The target is an XRE family transcriptional regulator from Bacillota.

Target sequence: MQESSLALKIKALRRMRNWTQAELATQAHISRSYVSELERGTREPTVGIIKNIADALEAPIDVFFDNVRTLNSEVIIPMLPPEIRAFIAQPESLEYIRIALKAKNLCINKVILSDIVDAIGKGKQK

Starting binder sequence: MSREELRFARNVAILLYIELEMELERLERDPDGDSEEGRRRAAELRAMLAFIKRQFKILNALLRQ

Co-folded model of the target and the binder:
Amino acid sequence: MQESSLALKIKALRRMRNWTQAELATQAHISRSYVSELERGTREPTVGIIKNIADALEAPIDVFFDNVRTLNSEVIIPMLPPEIRAFIAQPESLEYIRIALKAKNLCINKVILSDIVDAIGKGKQK
Amino acid sequence: MSREELRFARNVAILLYIELEMELERLERDPDGDSEEGRRRAAELRAMLAFIKRQFKILNALLRQ
């Protein structure tokens, strides 16, 4: 089985709170061995167990599902730097965003892409 | 800052922490992660994770008041 993103998310959030597996187990009302199995990806929890874990960690349950809606505008936009927020409010920003999505979908390395953009910008300084 | 804004900030901190922790896990599994560049990146990730963890604790404290 592939390494589970759910397992990594549970472990990350537990560590974010500085909890041991035993402490998570107590708060989520499951055994310590069950937490260990979840974090290794050797056991698949029911939605009810995922809810108990989310409640214990005080995290939105959506975090545990592969759902891009968890990263929607209401969550991300307030955390953006002010200059980025100003840019996305401009009408032309959508075309630049579409280009960025294309680069992501083509798996273009973002560091290399940034260097290329910088080089193009320097060539246009006149 | 409203309680809704605090919840959104906390949720962003959670999402960023998860993304960076997963990147660190991938880097540590990669044999090339023992390179000087790989070790430098891992140190950067650990510093960012520590900072986000501190912000998360502050946001949770504000939400409990």
């Amino acid at each position: 089985m592939q390494e589970s993103s759910l397992a990594l998310k549970i472990k990350a959030l537990r560590r974010m709170r500085n909890w041991t597996q035993a402490e998570l187990a107590t708060q989520a009302h499951i055994s310590r061995s069950y937490v260990s199995e979840l974090e290794r990806g050797t056991r698949e929890p029911t939605v009810g167990i995922i809810k108990n874990i989310a409640d214990a960690l005080e995290a939105p349950i959506d975090v545990f599902f592969d759902n891009v809606r968890t990263l929607n505008s209401e969550v991300i936009i307030p955390m953006l730097p002010p200059e980025i927020r100003a840019f996305i409010a401009q009408p032309e920003s959508l075309e630049y965003i579409r280009i960025a999505l294309k680069a992501k979908n083509l798996c273009i390395n973002k560091v290399i892409l940034s260097d290329i953009v910088d080089a193009i910008g320097k060539g246009k300084q006149k | 800052m409203s309680r809704e804004e605090l919840r959104f900030a906390r949720n962003v901190a959670i999402l960023l922490y998860i993304e960076l922790e997963m990147e660190l896990e991938r880097l540590e599994r990669d044999p090339d992660g023992d390179s000087e560049e790989g070790r430098r990146r891992a140190a950067e990730l650990r510093a960012m994770l520590a900072f986000i963890k501190r912000q998360f604790k502050i946001l949770n404290a504000l939400l409990r008041q």

Every structure and effect described here is a computed prediction, and none rests on a binding measurement.

## Mutant 1: Arg10Gly and Ile14Leu

Both mutations lie in helix 1 of the starting binder, our first template. The model cannot place this template reliably on the target, so neither old residue has known partners. The pair is predicted to impair binding. The mutant's position is also uncertain. Glycine's flexibility may weaken the helix, but the two effects cannot be separated.

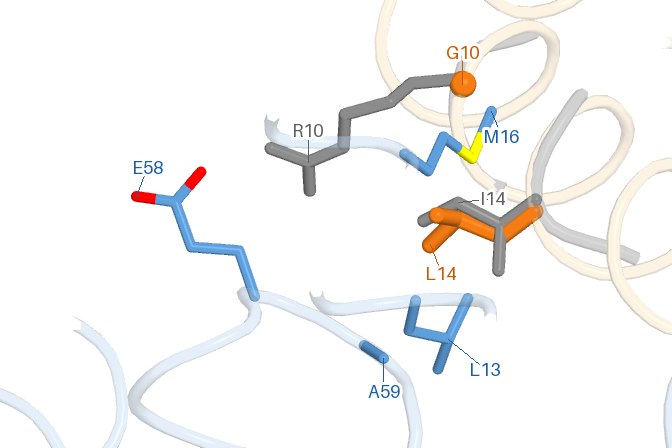
Arg10Gly and Ile14Leu near target Leu13, Met16, Glu58 and Ala59, with old side chains gray, new ones orange and target residues blue. Throughout, dashed lines are the polar contacts of just the one model drawn; only those that persist from model to model count as bonds in the text.

## Mutant 2: Ile52Thr

In binder helix 2, Ile52, whose contacts are unknown, becomes the smaller, more polar threonine. The change is predicted to be harmless. Thr52 makes no consistent contact with the target, which may be why it matters little.

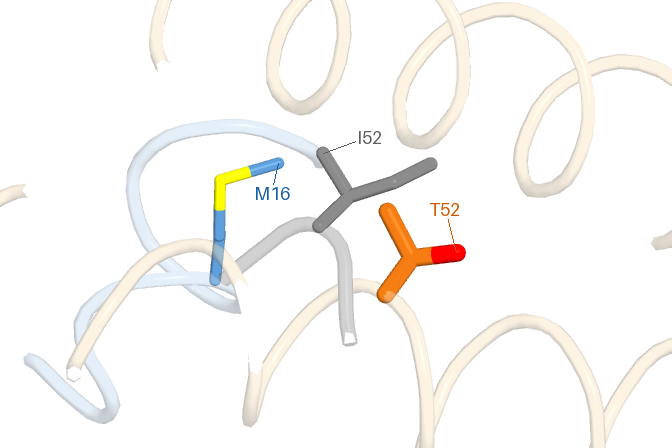
Ile52Thr beside target Met16.

## Mutant 3: Ala9Trp and Met22Tyr

Aromatic rings replace two helix 1 residues that have no established partners. Together they are predicted to be tolerated, without a gain. The added bulk does not settle the binder into a definite site, and the template stays.

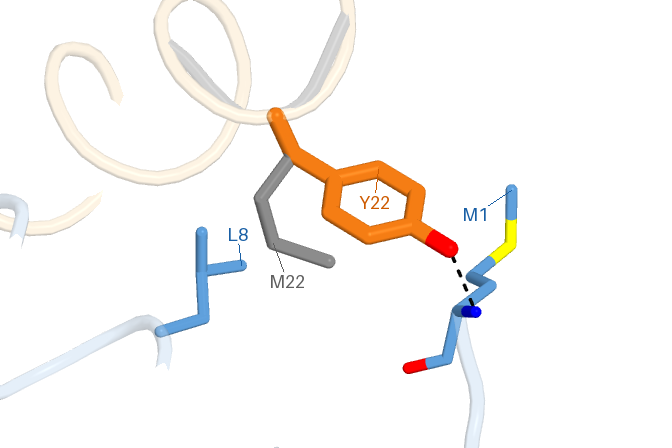
Met22Tyr with target Met1 and Leu8.

## Mutant 4: Arg10Ala

Binder Arg10, still without assigned contacts, loses its charge and most of its side chain. The predicted effect is neutral, and the docking remains uncertain. Alanine favors helices, so this fits the idea that glycine hurt mutant 1, though Ile14Leu could equally be responsible.

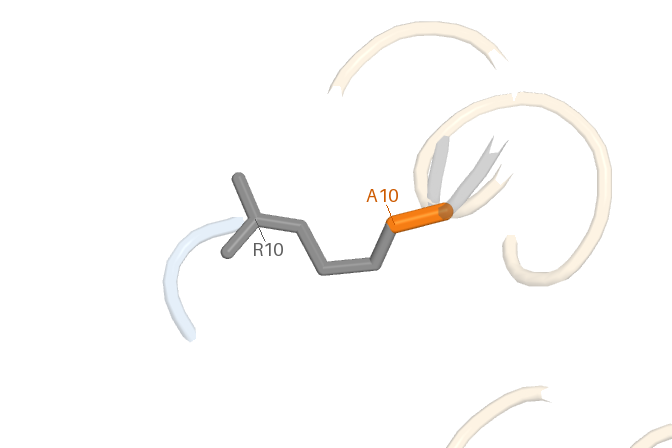
Arg10Ala, with no target residue close enough to draw.

## Mutant 5: Lys57Arg

This helix 2 mutation keeps the positive charge of Lys57, whose partners are undetermined. The mutant is about as likely to bind as the template, by the model. Exchanging such similar side chains leaves the binding site unresolved.

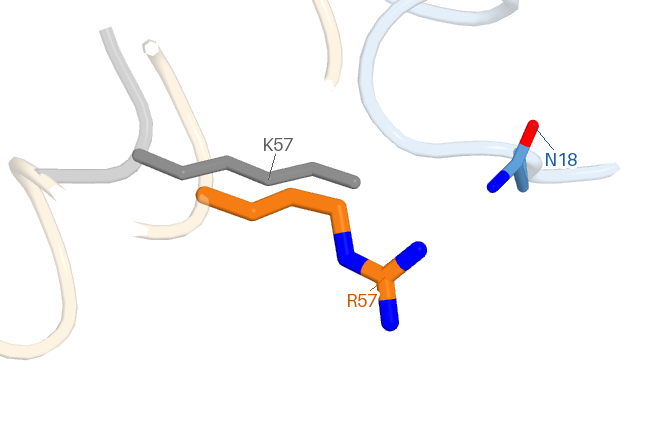
Lys57Arg beside target Asn18.

## Mutant 6: Tyr17Met and Arg29Asn

Helix 1 gives up an aromatic ring and a positive charge, neither with reliable contacts. The combination is predicted to be harmful. No dependable complex emerges to explain why, although losing the ring's surface or introducing asparagine, a poor helix former, could contribute.

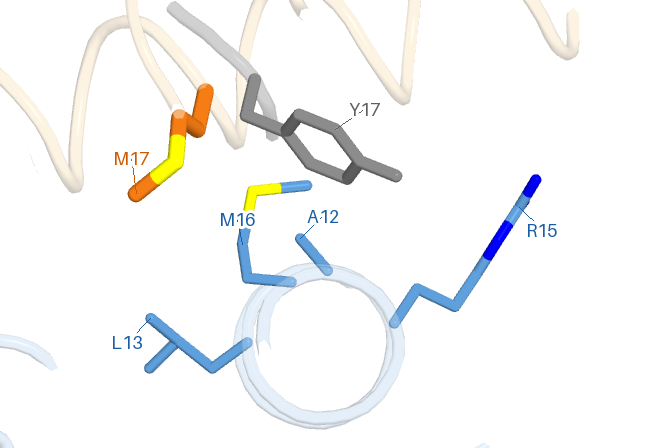
Tyr17Met among target Ala12, Leu13, Arg15 and Met16.

## Mutant 7: Tyr17Arg and Glu25Asp

Binder Tyr17 now becomes positively charged, while Glu25, in the same helix, is shortened. Their original contacts are unknown. The predicted effect is negative, and the placement stays unclear. Both mutants lacking Tyr17 fare worse, suggesting that the ring is useful, but each carries a second mutation.

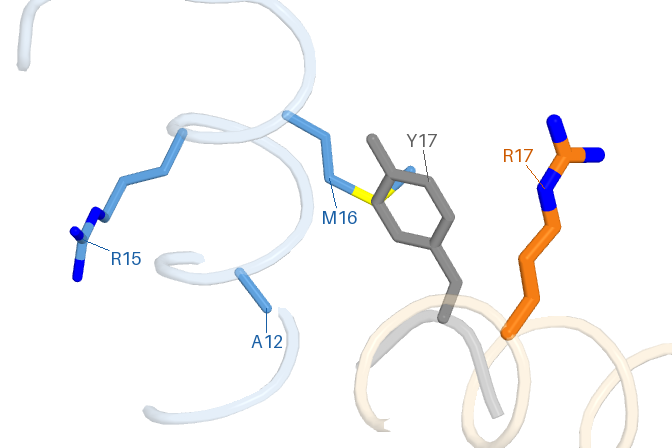
Tyr17Arg near target Ala12, Arg15 and Met16.

## Mutant 8: Val12Leu

Val12, a helix 1 residue with no defined partner, becomes a slightly larger hydrophobe. This is predicted to leave binding essentially unchanged. The model still finds no convincing arrangement, so the starting design remains the template.

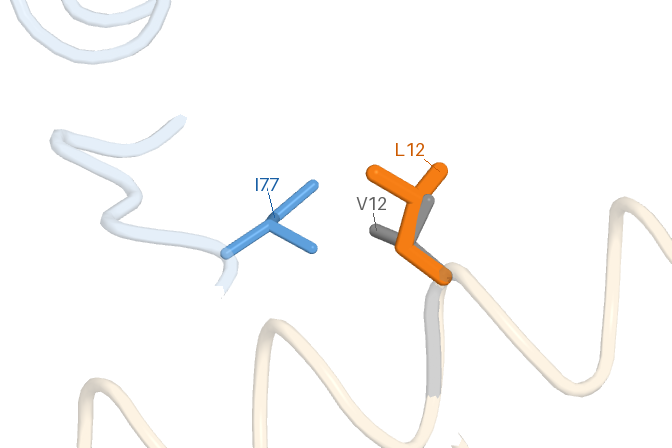
Val12Leu beside target Ile77.

## Mutant 9: Arg64His

Near the end of binder helix 2, histidine replaces Arg64, whose contacts are likewise unresolved. This mutant is far more likely to bind, by the model, and becomes the template. The binder now docks in a defined way, with His64 hydrogen bonding to Glu58 in a target loop. The shorter, less flexible side chain may suit that carboxylate, though this bond alone hardly explains so large a gain.

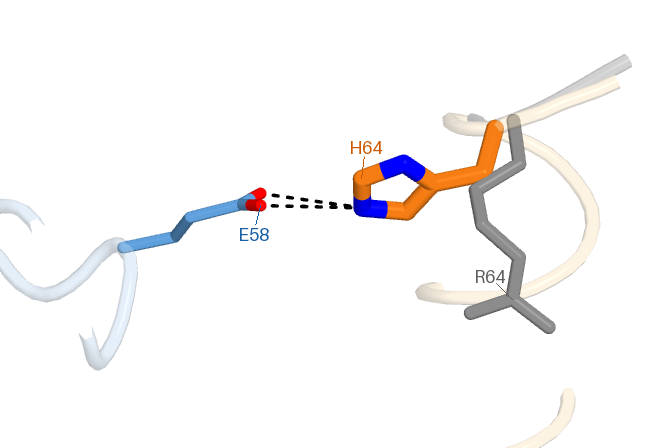
Arg64His beside target Glu58.

## Mutant 10: Phe56Leu

In the new template, Phe56 of helix 2 rests against target Met16 and Arg17. Replacing it with leucine is predicted to be severely damaging, and is not kept. The model can no longer position the binder with confidence. A flat aromatic ring probably covers these long target side chains in a way that a smaller, branched hydrophobe cannot.

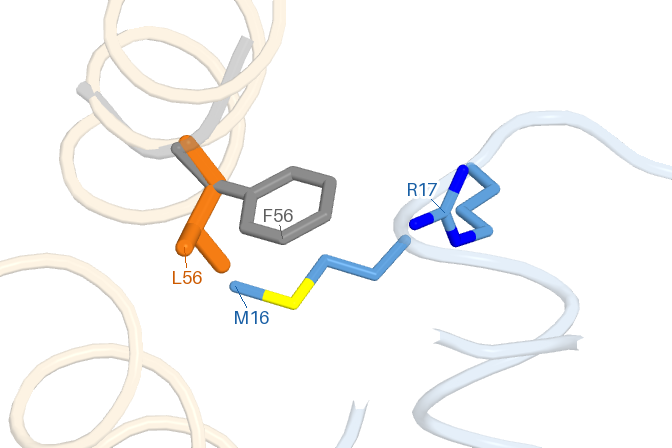
Phe56Leu, overlaid on the template's pose, with target Met16 and Arg17.

## Mutant 11: Phe8Leu

The same substitution is made in helix 1, where Phe8 lies against target Met79 and Leu80. It is predicted to be tolerated, with no advantage over the template. The binder shifts, Leu8 finds no lasting partner, and binder Leu15 loses contact with target Met79. This patch therefore seems less important than the one beneath Phe56.

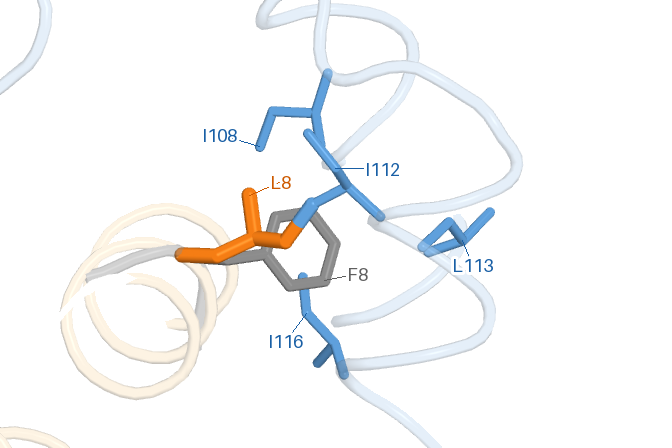
Phe8Leu with target Ile108, Ile112, Leu113 and Ile116.

## Mutant 12: Glu25His

Glu25 in binder helix 1 only grazes target Leu8. Changing it to histidine is predicted to improve binding, and this mutant becomes the template. His25 hydrogen bonds to target Glu3 and packs against both Glu3 and Leu8, while binder Met22 gains contact with target Lys9. The likely benefit is that a carboxylate, poorly matched to acidic and hydrophobic neighbors, gives way to a ring that can engage both.

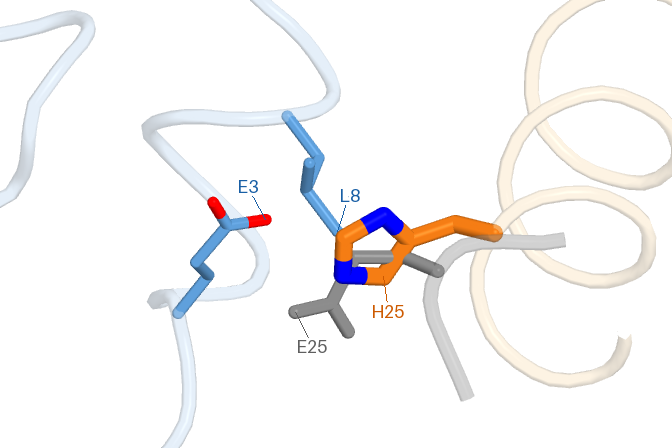
Glu25His with target Glu3 and Leu8.

## Mutant 13: Asn11Gln and Phe56Met

Binder Asn11, in helix 1, touches target Pro60 and Met79, while Phe56 covers target Met16 and Arg17. Mutating both is predicted to be very harmful, so the template stands.

Gln11 retains only Pro60, and Met56 only Met16. The binder moves, its Leu15 leaving target Val75 and its Glu5 reaching target Leu101. Mutant 10 makes the missing ring a plausible cause, but Asn11Gln may share the blame.

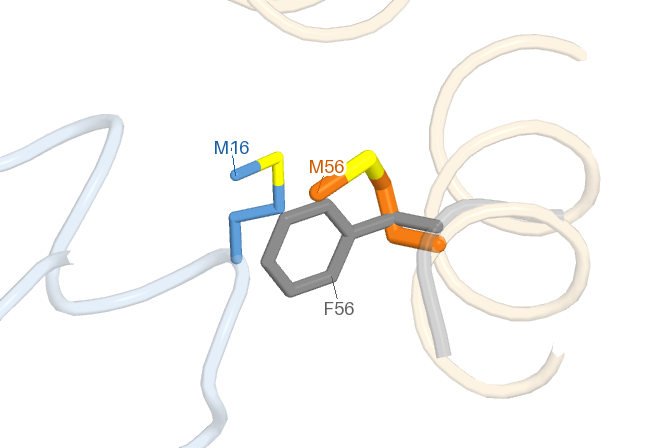
Phe56Met beside target Met16.

## Mutant 14: Ile18Leu and Lys53Gln

Ile18 of binder helix 1 nestles among target Lys9, Leu13 and Val63. Lys53 of helix 2 lies against target Met16 and hydrogen bonds to Asn18 and the backbone of Arg15. The double mutation is predicted to be advantageous and enters the template.

Leu18 keeps the old partners and also reaches target Val68. Gln53 preserves the lysine's interactions and adds a hydrogen bond to the target's Met16 backbone, although binder Met22 loses target Lys9. Leucine may fill the hydrophobic pocket better, and a neutral amide may suit this arginine-rich helix end. Neither mutation is tested alone, so the credit belongs to the pair.

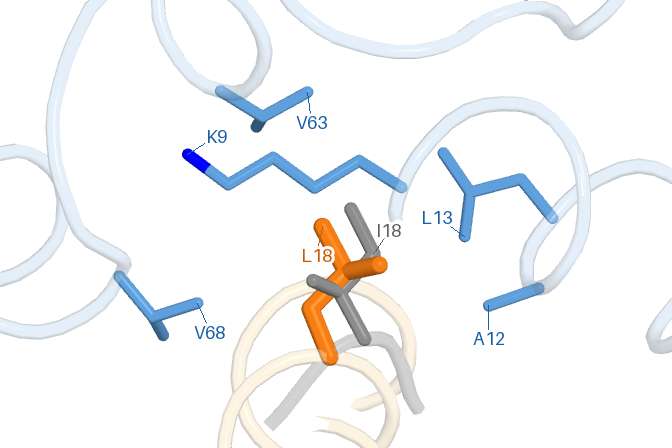
Ile18Leu among target Lys9, Ala12, Leu13, Val63 and Val68.

## Mutant 15: Lys57Met

Binder Lys57 makes only glancing contact with target Met16 and Asn18. Removing its charge with methionine is predicted to be harmless but no help, and is not carried forward. Met57 merely brushes the same residues and target Arg17. Together with mutant 5, this suggests a permissive position at the interface's edge.

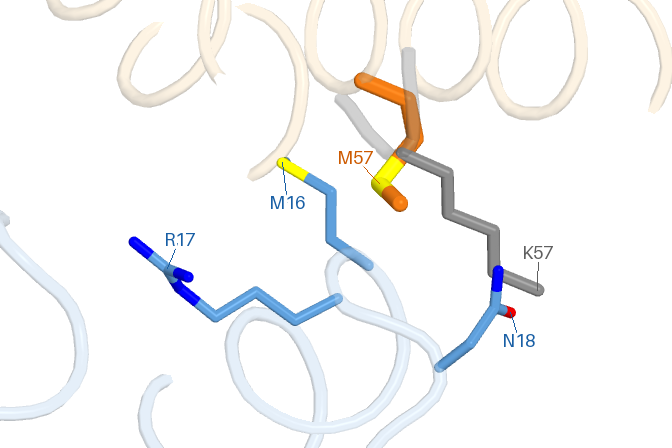
Lys57Met near target Met16, Arg17 and Asn18.

## Mutant 16: Leu18Glu

Glutamate replaces binder Leu18, which sits among target Lys9, Leu13, Val63 and Val68. This mutant is far less likely to bind, by the model, and loses its well-defined docking. Although Lys9 offers an opposite charge, the cost of burying a carboxylate among hydrophobic side chains probably outweighs any attraction.

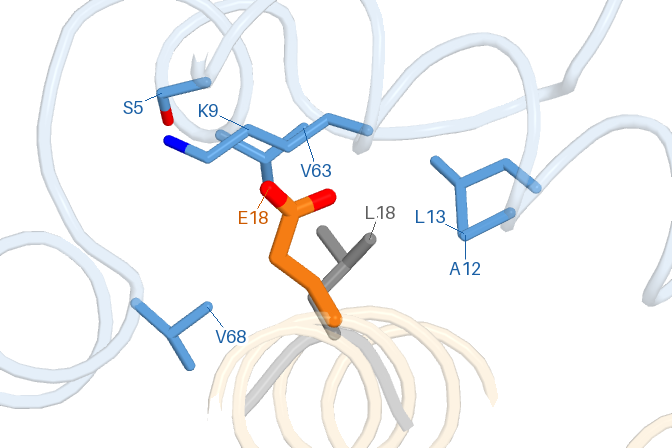
Leu18Glu, overlaid on the template's pose, near target Lys9, Leu13, Val63 and Val68.

## What the target wants

The best design is mutant 14, carrying Ile18Leu, Glu25His, Lys53Gln and Arg64His. It has a confidently modelled interface and is predicted to be far more likely to bind than the starting design.

Final binder sequence: MSREELRFARNVAILLYLELEMELHRLERDPDGDSEEGRRRAAELRAMLAFIQRQFKILNALLHQ

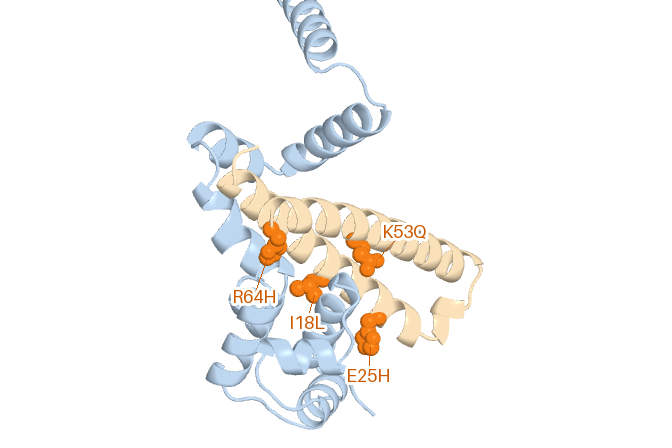
The final complex, with the target pale blue, the binder pale orange and side chains that differ from the start as orange spheres.

The predictions favor a hydrophobic core along binder helix 1, with Leu18 in the pocket formed by target Lys9, Leu13, Val63 and Val68. Around it, binder Ile14 meets target Leu13 and Ala59, Leu15 meets target Val68, Leu71 and Ile76, and Tyr17 covers target Ala12 and Met16. These supporting residues are never mutated alone, so their preferences are less certain. On helix 2, the model favors aromatic Phe56 over target Met16 and Arg17.

At the margins, it favors hydrogen-bonding side chains: binder His64 for target Glu58, His25 for target Glu3 and, with less direct evidence, Gln53 for the target's Arg15 to Asn18 stretch. Binder Arg10 forms a salt bridge with target Glu58 but also lies near the like-charged Arg17. Binder positions 8 and 57 appear forgiving. The predictions argue most strongly against placing a negative charge at binder position 18 or giving up the ring at position 56.